# Varying a minibinder against ribose 5-phosphate isomerase B

Our target was bacterial ribose 5-phosphate isomerase B.

Target sequence: MTENAHPILIGSDHAGYEMKEFIKQYLSQKNIPFEEAGTAQYDETDDYPLVAFKLAQKISSGEFQRGILLCGTGIGASIAANRVKGVRAALCSTPETARMSRLHNNSNVLVLGGRVTSREMVPQIINAWLEASFEGGRHQRRIEMLDSSGNIATH

Starting binder: QITETAEELMEAFKNIRENNPDTYKGKTTDKKWEKRMKKVLKEIKKAEKKGKITESKAERKIAKVGLQ

Here is the predicted structure of the unmutated complex.
């Protein structure tokens, strides 16, 4: 398996902070490079949409290829990240959904809910998401529909 | 740096505004929006040099403009 030369971008709001620190430790132990979006300091007053927007913009611009975003449940963060063009944020609670989000949906942001995701499952979810590759083919056409929402092509 | 983070957030709001044009219909024109963004970034940079702003406060200043 070829190691990814591009670092994973990781970020969280205050509700996902502890899970983010756990994931950073895990990525370090596996020698998987990462960088943090925003400050490393805990900030109980932060706003999850702003955290999501910053991380998502770096994915959208191509500065980073993939990111991991942690919040309380992850639901709002995934909605916010998906407002940024080209971002395909997938909220995953199992290794299977994480894998499928890559294989079929070419997800480029993995969203986890820090309050609702079992610590035991997190390494498995991350591994599944990092190891799976987009299958392309018919799935590519469907993804293109997401990026051309304002331009519905005729047959 | 706080200014760099604020600039990144501004770019996110620009992306969101461009990707969701119907949502911003009837709000600030693009030209006026960009002028306001340049002004608030200048204020953030000045405040950062003086040590008078946190990242959180800078981001909220950007968001206030970004949602207009």
């Amino acid at each position: 398996m070829t190691e990814n030369a591009h670092p994973i971008l990781i970020g969280s709001d205050h509700a996902g902070y502890e899970m983010k620190e756990f994931i950073k430790q895990y990525l370090s132990q596996k020698n998987i490079p990462f960088e943090e979006a925003g400050t490393a300091q805990y900030d109980e007053t932060d706003d999850y949409p702003l955290v999501a927007f910053k991380l998502a913009q770096k994915i959208s611009s191509g500065e980073f290829q993939r990111g991991i975003l942690l919040c309380g449940t992850g639901i709002g963060a995934s909605i916010a990240a998906n407002r940024v063009k080209g971002v395909r944020a997938a909220l995953c609670s199992t290794p299977e959904t994480a894998r499928m989000s890559r294989l079929h949906n070419n997800s480029n942001v993995l969203v986890l809910g820090g309050r609702v995701t079992s610590r035991e499952m997190v390494p498995q979810i991350i591994n599944a998401w990092l190891e799976a590759s987009f299958e392309g083919g018919r799935h590519q056409r469907r993804i293109e529909m997401l990026d051309s929402s304002g331009n519905i092509a005729t047959h | 740096q706080i200014t760099e983070t604020a600039e990144e957030l501004m770019e996110a709001f620009k992306n969101i505004r461009e990707n969701n044009p119907d949502t911003y219909k009837g709000k600030t024109t693009d030209k006026k929006w960009e002028k306001r963004m340049k002004k608030v970034l200048k204020e953030i940079k000045k405040a950062e040099k003086k040590g008078k702003i946190t990242e959180s406060k800078a981001e909220r200043k950007i968001a206030k403009v970004g949602l207009q």

Every structure and every effect of a mutation here was computationally predicted, not measured.

## 1. T5Q+N20Q+E55Q

We began with T5Q+N20Q+E55Q: a far worse predicted binder than the starting design, our first baseline. Originally, binder Thr5 lay against target Lys54, binder Glu55 formed a salt bridge with that lysine, and binder Asn20 grazed target Arg83 from a loop. The variant could not be placed reliably on the target, so we could not single out a culprit.

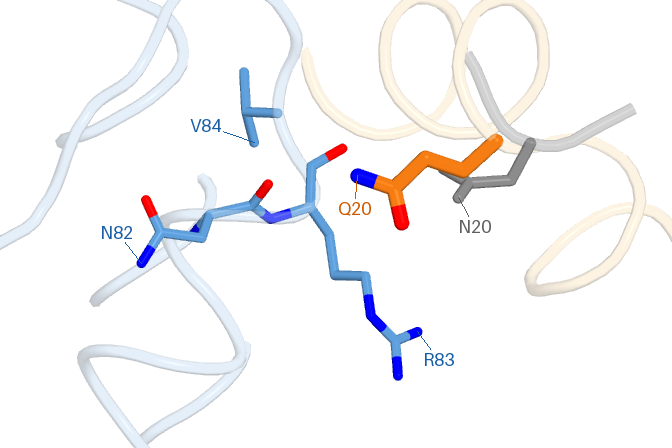
N20Q overlaid on the earlier pose, with the old side chain gray, the new one orange, and target Asn82, Arg83 and Val84 blue. Dashes in these pictures mark polar contacts in a single prediction; the discussion ignores those that don't recur across predictions.

## 2. L9M+F13N

Modeling suggested that L9M+F13N greatly loosened binding. On the binder's first helix, Leu9 had rested on target Leu50 and Lys54, and Phe13 on target Leu50 and Phe53. No dependable complex emerged. A small, polar asparagine would plausibly cover that hydrophobic patch poorly, though the methionine may have contributed.

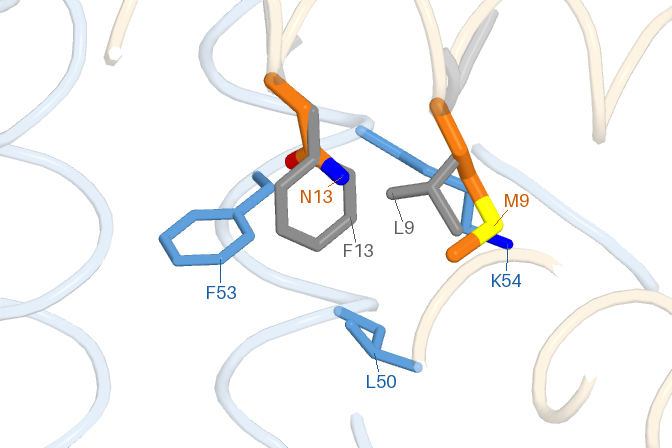
L9M+F13N overlaid on the earlier pose, beside target Leu50, Phe53 and Lys54.

## 3. N15L+I16M

The N15L+I16M variant was predicted to bind far less tightly than the baseline. Binder Asn15 had hydrogen-bonded to target Gln57, Ser60 and the Lys85 backbone, while binder Ile16 nestled against target Phe53, Arg83 and Val84. Leucine's side chain cannot make those bonds, and methionine is more flexible than isoleucine. With the variant's placement uncertain, either could have mattered.

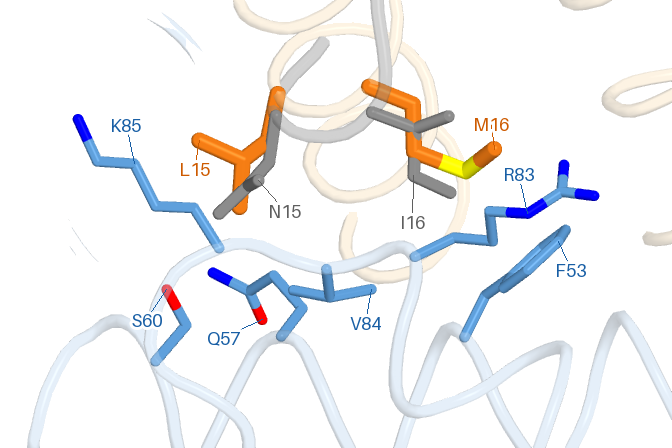
N15L+I16M among target Phe53, Gln57, Ser60, Arg83, Val84 and Lys85.

## 4. N15V

For predicted binding, N15V was severely detrimental. This time binder position 15 changed alone, and that was enough to leave no convincing complex. The likely reason was that valine, short and nonpolar, offered no hydrogen bonds to target Gln57, Ser60 or Lys85.

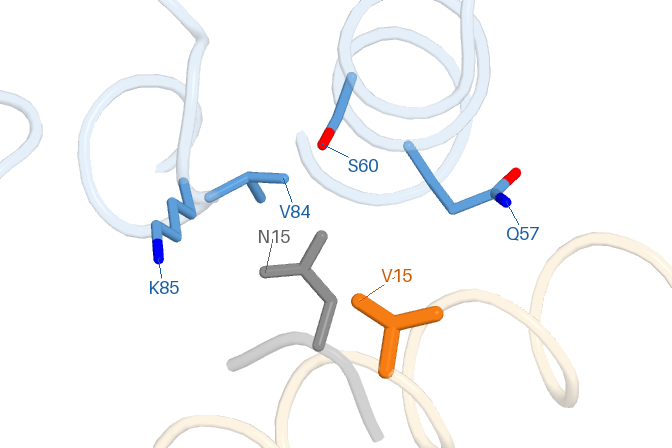
N15V beside target Gln57, Ser60, Val84 and Lys85.

## 5. L9Y+E59R+R60S

It seemed that L9Y+E59R+R60S left computed affinity much lower. The binder's third helix had paired Glu59 with target Lys54 and Arg60 with target Asp47. The mutations reversed the first charge, removed the second, and replaced binder Leu9 with a bulkier residue near target Leu50. Any of these might explain why no clear binding arrangement remained.

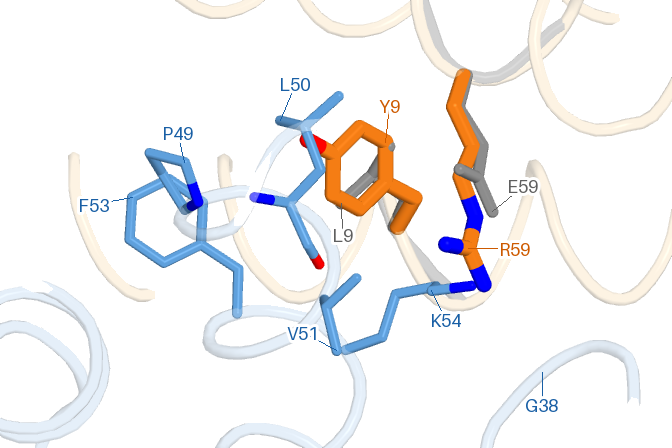
E59R and L9Y overlaid on the earlier pose, near target Gly38, Leu50, Phe53 and Lys54.

## 6. T5Q+E55Q

There was reason to expect that T5Q+E55Q made binding stronger, and it became the baseline. Binder Gln5, longer than threonine, reached target Gly38 and hydrogen-bonded to target Lys54. Binder Gln55 stayed against target Thr39 but gave up the salt bridge. We could not divide the credit between them.

Notice that our first variant differed from this one only by N20Q, which was therefore the damaging mutation in that setting.

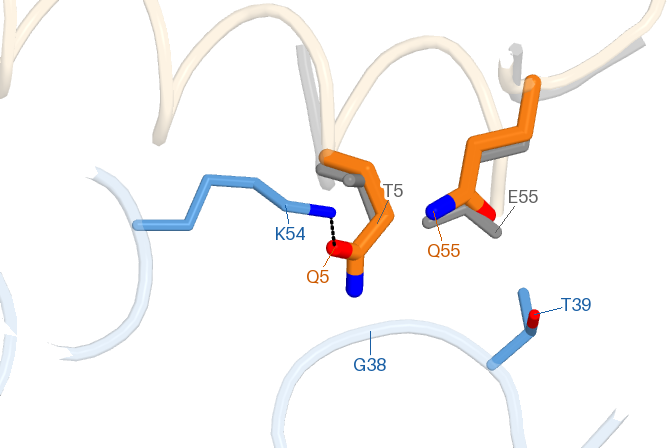
T5Q+E55Q around target Gly38, Thr39 and Lys54.

## 7. E59D

Next came E59D: a better predicted binder, so we carried it forward. The shorter binder Asp59 kept the salt bridge to target Lys54 while no longer pressing against it. Elsewhere, binder Gln5 gained a hydrogen bond to the target's Gly38 backbone, and binder Asn15 settled against target Val84. Perhaps the shorter acid let the first helix sit more comfortably.

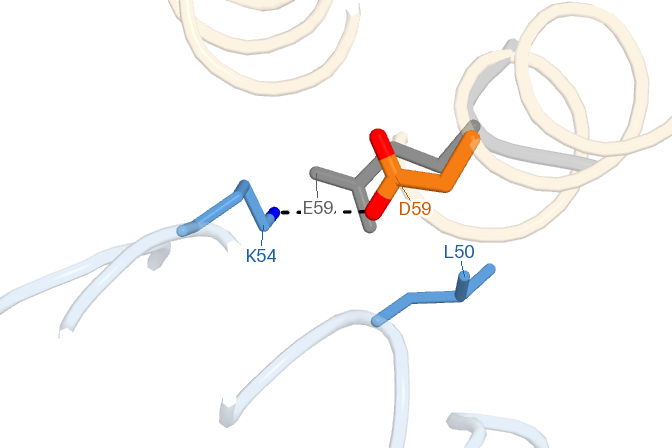
E59D beside target Leu50 and Lys54.

## 8. E11D+N15Y+D59E

The modeled complex suggested that E11D+N15Y+D59E loosened binding. Binder Tyr15 lay across target Gln57, Ser60 and Ser61 and hydrogen-bonded to Ser60, but lacked asparagine's hold on target Val84 and Lys85. Binder Asp11 scarcely reached target Gln57, where glutamate had rested, and binder Glu59 kept its salt bridge.

Binder Leu9, Ile16 and Asn19 also lost packing against target Phe53, Arg83 and Lys85, respectively. A weaker grip on the target's Arg83–Lys85 loop may have outweighed the new contacts.

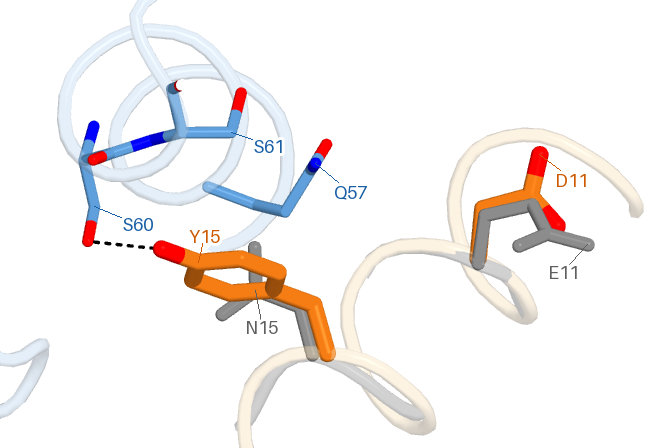
N15Y and E11D near target Gln57, Ser60 and Ser61, with the old binder overlaid on the new pose.

## 9. Y24W+D59E

The Y24W+D59E variant was expected to bind less tightly than the baseline. Neither ring at binder loop position 24 touched the target consistently. Binder Glu59 again pressed on target Lys54, and the two contacts gained with E59D disappeared. That pointed toward the reversal at position 59, although tryptophan's own effect was not isolated.

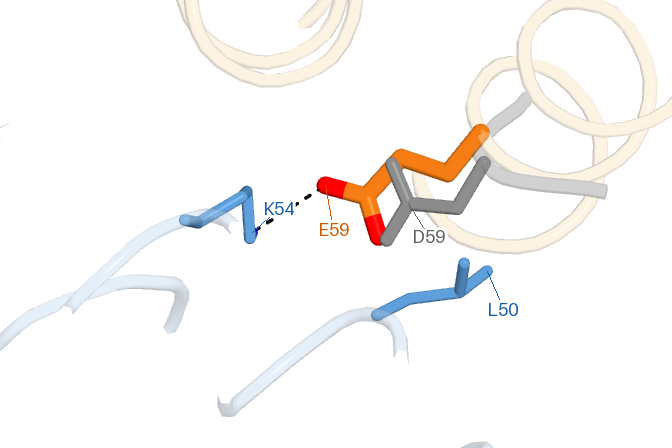
D59E beside target Leu50 and Lys54.

## 10. A12I+S56G

For predicted binding, A12I+S56G was roughly neutral, and the baseline stayed. Binder Ile12 added target Lys54 to alanine's contacts with target Phe53 and Gln57. Binder Gly56 traded serine's hydrogen bond to target Thr45 for one from its own backbone to target Asp43, while binder Thr54 and Lys57 picked up that threonine.

However, binder Leu9 and Phe13 came off target Phe53, and binder Glu11 left target Gln57. Gains and losses apparently canceled.

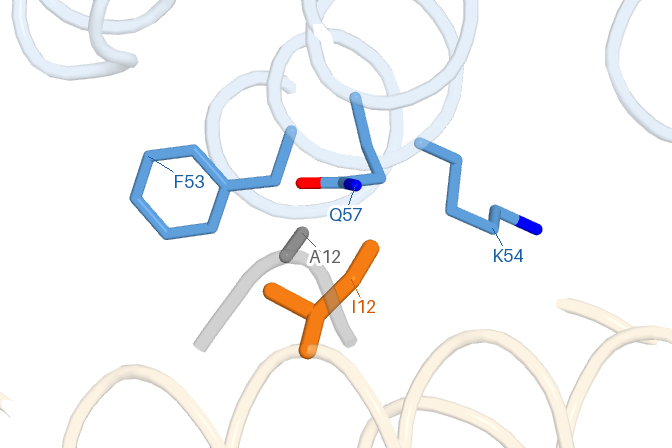
A12I beside target Phe53, Lys54 and Gln57.

## 11. A12I+P21A

It appeared that A12I+P21A left modeled affinity far lower. Binder Pro21 had only brushed target Gly150, and the variant gave no trustworthy complex, so contacts did not explain the result. Since binder Ile12 had been tolerated alongside Gly56, perhaps proline shaped the binder's loop, or perhaps isoleucine needed that glycine.

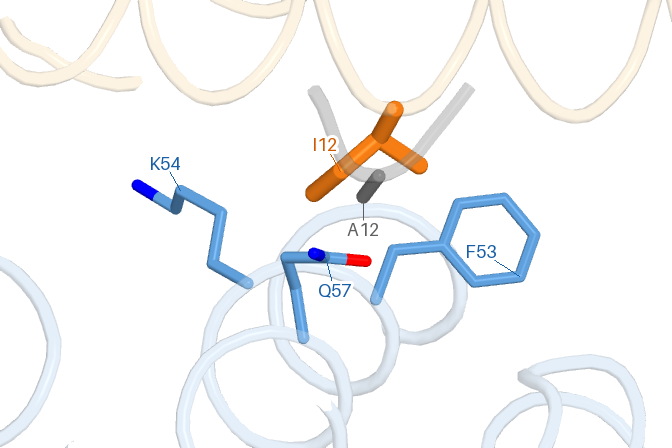
A12I with target Phe53, Lys54 and Gln57.

## 12. N15Y

We had reason to expect that N15Y made binding much weaker. Removing binder Asn15 took away a link between the target's helix at Gln57 and its loop at Lys85, and the binder found no assured position. Tyrosine had been accommodated in variant 8, so its effect seemed to depend on the accompanying residues.

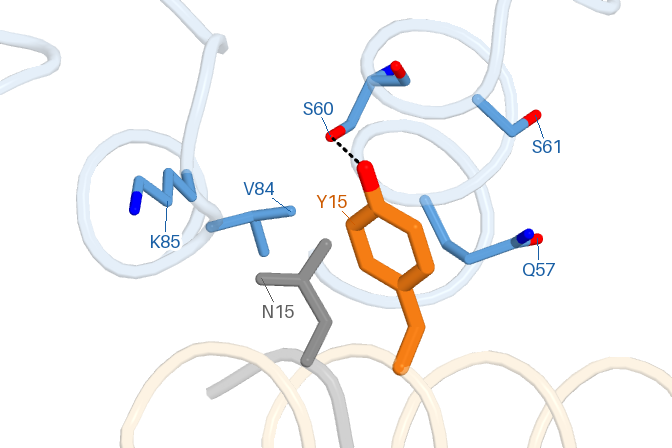
N15Y among target Gln57, Ser60, Ser61, Val84 and Lys85.

## 13. I16K+N19S

Then came I16K+N19S: a far worse binder by prediction. Lysine put a charge where binder Ile16 had met the target's hydrophobic Phe53 and Val84. Serine may have been too short to keep binder Asn19's hydrogen bond to the target's Arg83 backbone. Without a credible complex, both explanations remained guesses.

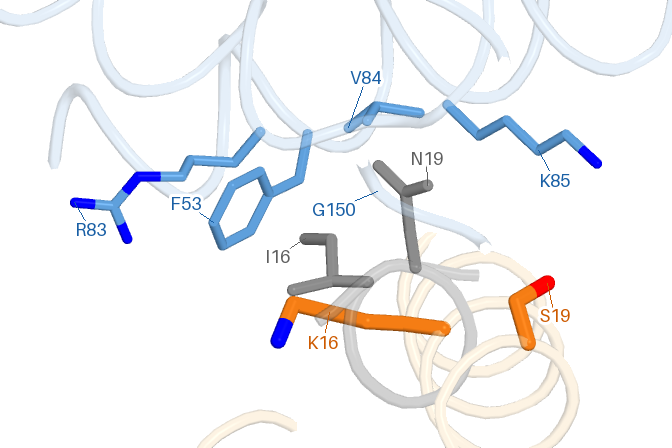
I16K+N19S near target Phe53, Arg83, Val84, Lys85 and Gly150.

## 14. N15Y+N20Q+D59E

The modeled complex suggested that N15Y+N20Q+D59E greatly tightened binding, and all three mutations entered the baseline. Binder Tyr15 again covered target Gln57, Ser60 and Ser61. Where binder Asn20 had merely skimmed target Arg83, the longer Gln20 hydrogen-bonded to the backbones of target Arg83 and Lys85 and lay against Val84 and Lys85.

Binder Glu59 retained the salt bridge, and the binder's Ser56 backbone gained a hydrogen bond to target Asp43. Binder Leu9, Glu11 and Ile16 lost some packing.

Recall that N15Y and N20Q had each hurt without the other. One reading was that tyrosine vacated the target loop and glutamine took it over, although D59E could also have contributed.

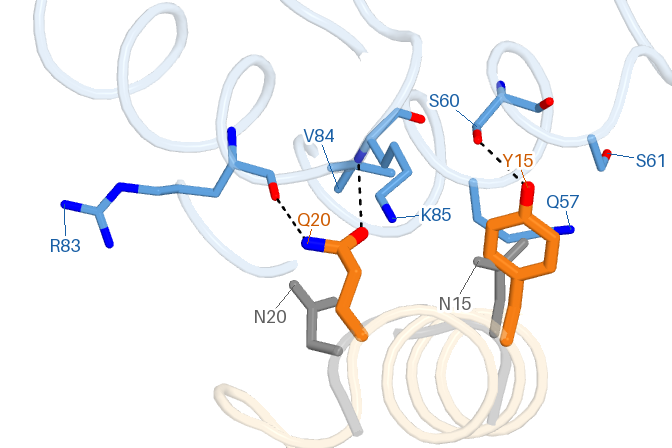
N15Y and N20Q near target Gln57, Ser60, Ser61 and Arg83–Lys85, with the old binder overlaid on the new pose.

## 15. E18K+Y24W

The E18K+Y24W variant was predicted to bind more tightly, and it became the baseline. Binder Tyr24 had hardly touched target Arg83, whereas Trp24 set its larger ring against target Phe53, which binder Ile16 released. Binder Tyr15 added a hydrogen bond to the target's Ser61 backbone.

Binder position 18 made no lasting target contact before or after, making tryptophan the likelier, though unproven, contributor. Its failure to engage in variant 9 suggested that it relied on the changes at positions 15 and 20, or on Lys18.

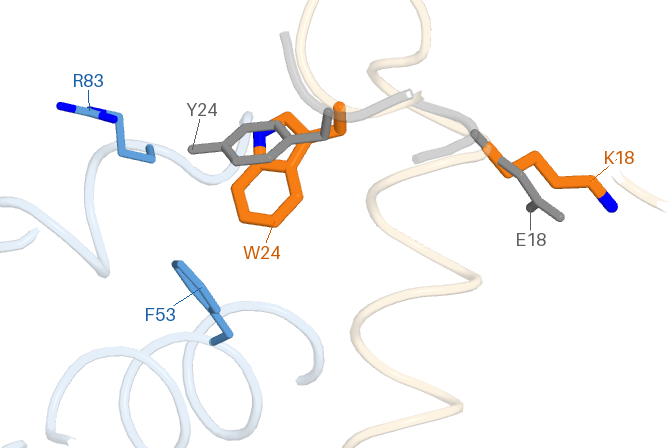
E18K+Y24W with target Phe53 and Arg83.

## 16. F13I

For computed binding, F13I was highly detrimental. Binder Phe13 had spanned target Leu50 and Phe53, and with isoleucine the complex became uncertain. Hydrophobicity alone was apparently insufficient: this patch seemed to need the reach or flat face of the ring.

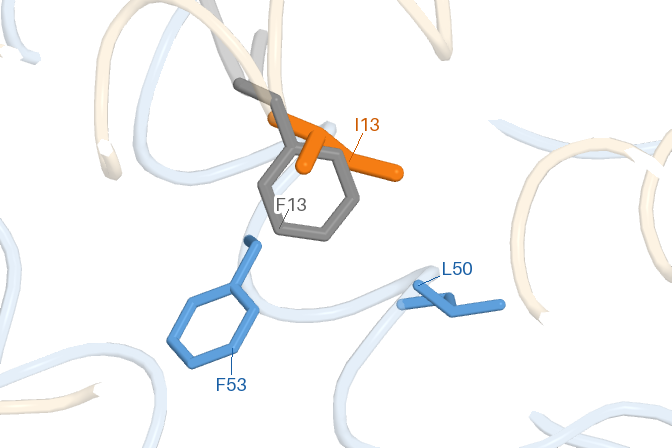
F13I beside target Leu50 and Phe53.

## 17. E8W+L9I+Q55T

It seemed that E8W+L9I+Q55T left predicted affinity much lower. Tryptophan could not keep binder Glu8's salt bridge to target Lys58, and isoleucine altered the shape that binder Leu9 had presented to target Leu50 and Lys54. Threonine probably lacked binder Gln55's reach for hydrogen bonds to the backbones of target Gly38 and Ala40. We had no reliable structure to distinguish these effects.

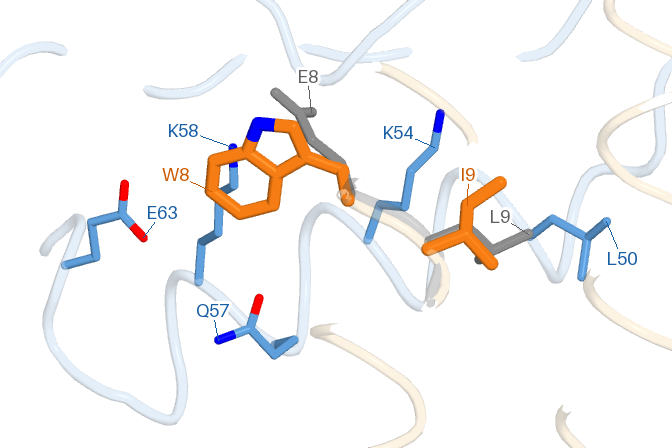
E8W and L9I overlaid on the earlier pose, near target Leu50, Lys54, Gln57 and Lys58.

## What the predictions favored

The best design was variant 15, predicted to bind far better than the start. It carried T5Q+N15Y+E18K+N20Q+Y24W+E55Q, with position 59 back at glutamate.

Final binder: QITEQAEELMEAFKYIRKNQPDTWKGKTTDKKWEKRMKKVLKEIKKAEKKGKITQSKAERKIAKVGLQ

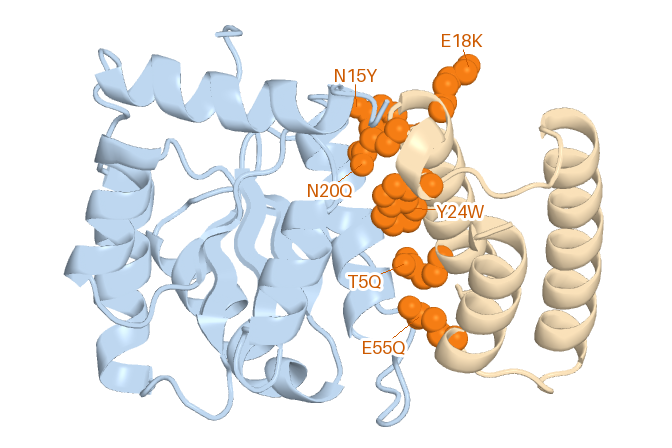
The final complex, with the target pale blue, the binder pale orange, and side chains changed from the start as orange spheres.

So what did this target want? The predictions favored hydrophobic cover for target Leu50, Phe53 and Val84, supplied by binder Leu9, Phe13, Ile16, Trp24 and Ala63. Around that cover, binder Glu8, an acid at 59, and Arg60 complemented target Lys58, Lys54 and Asp47, respectively. Polar binder residues Gln5, Gln55 and Ser56 engaged the target's Gly38–Asp46 stretch. Binder Tyr15 and Gln20 were favored together, with the ring on the target's helix and the amide bonded to its loop backbone.

The predictions argued against replacing binder Phe13, putting an aliphatic residue at 15, or introducing Tyr15 or Gln20 without its partner. Less directly, because other mutations came along, they also disfavored a charge at binder position 16, the loss of Pro21, and breaking the salt bridges at positions 8, 59 and 60.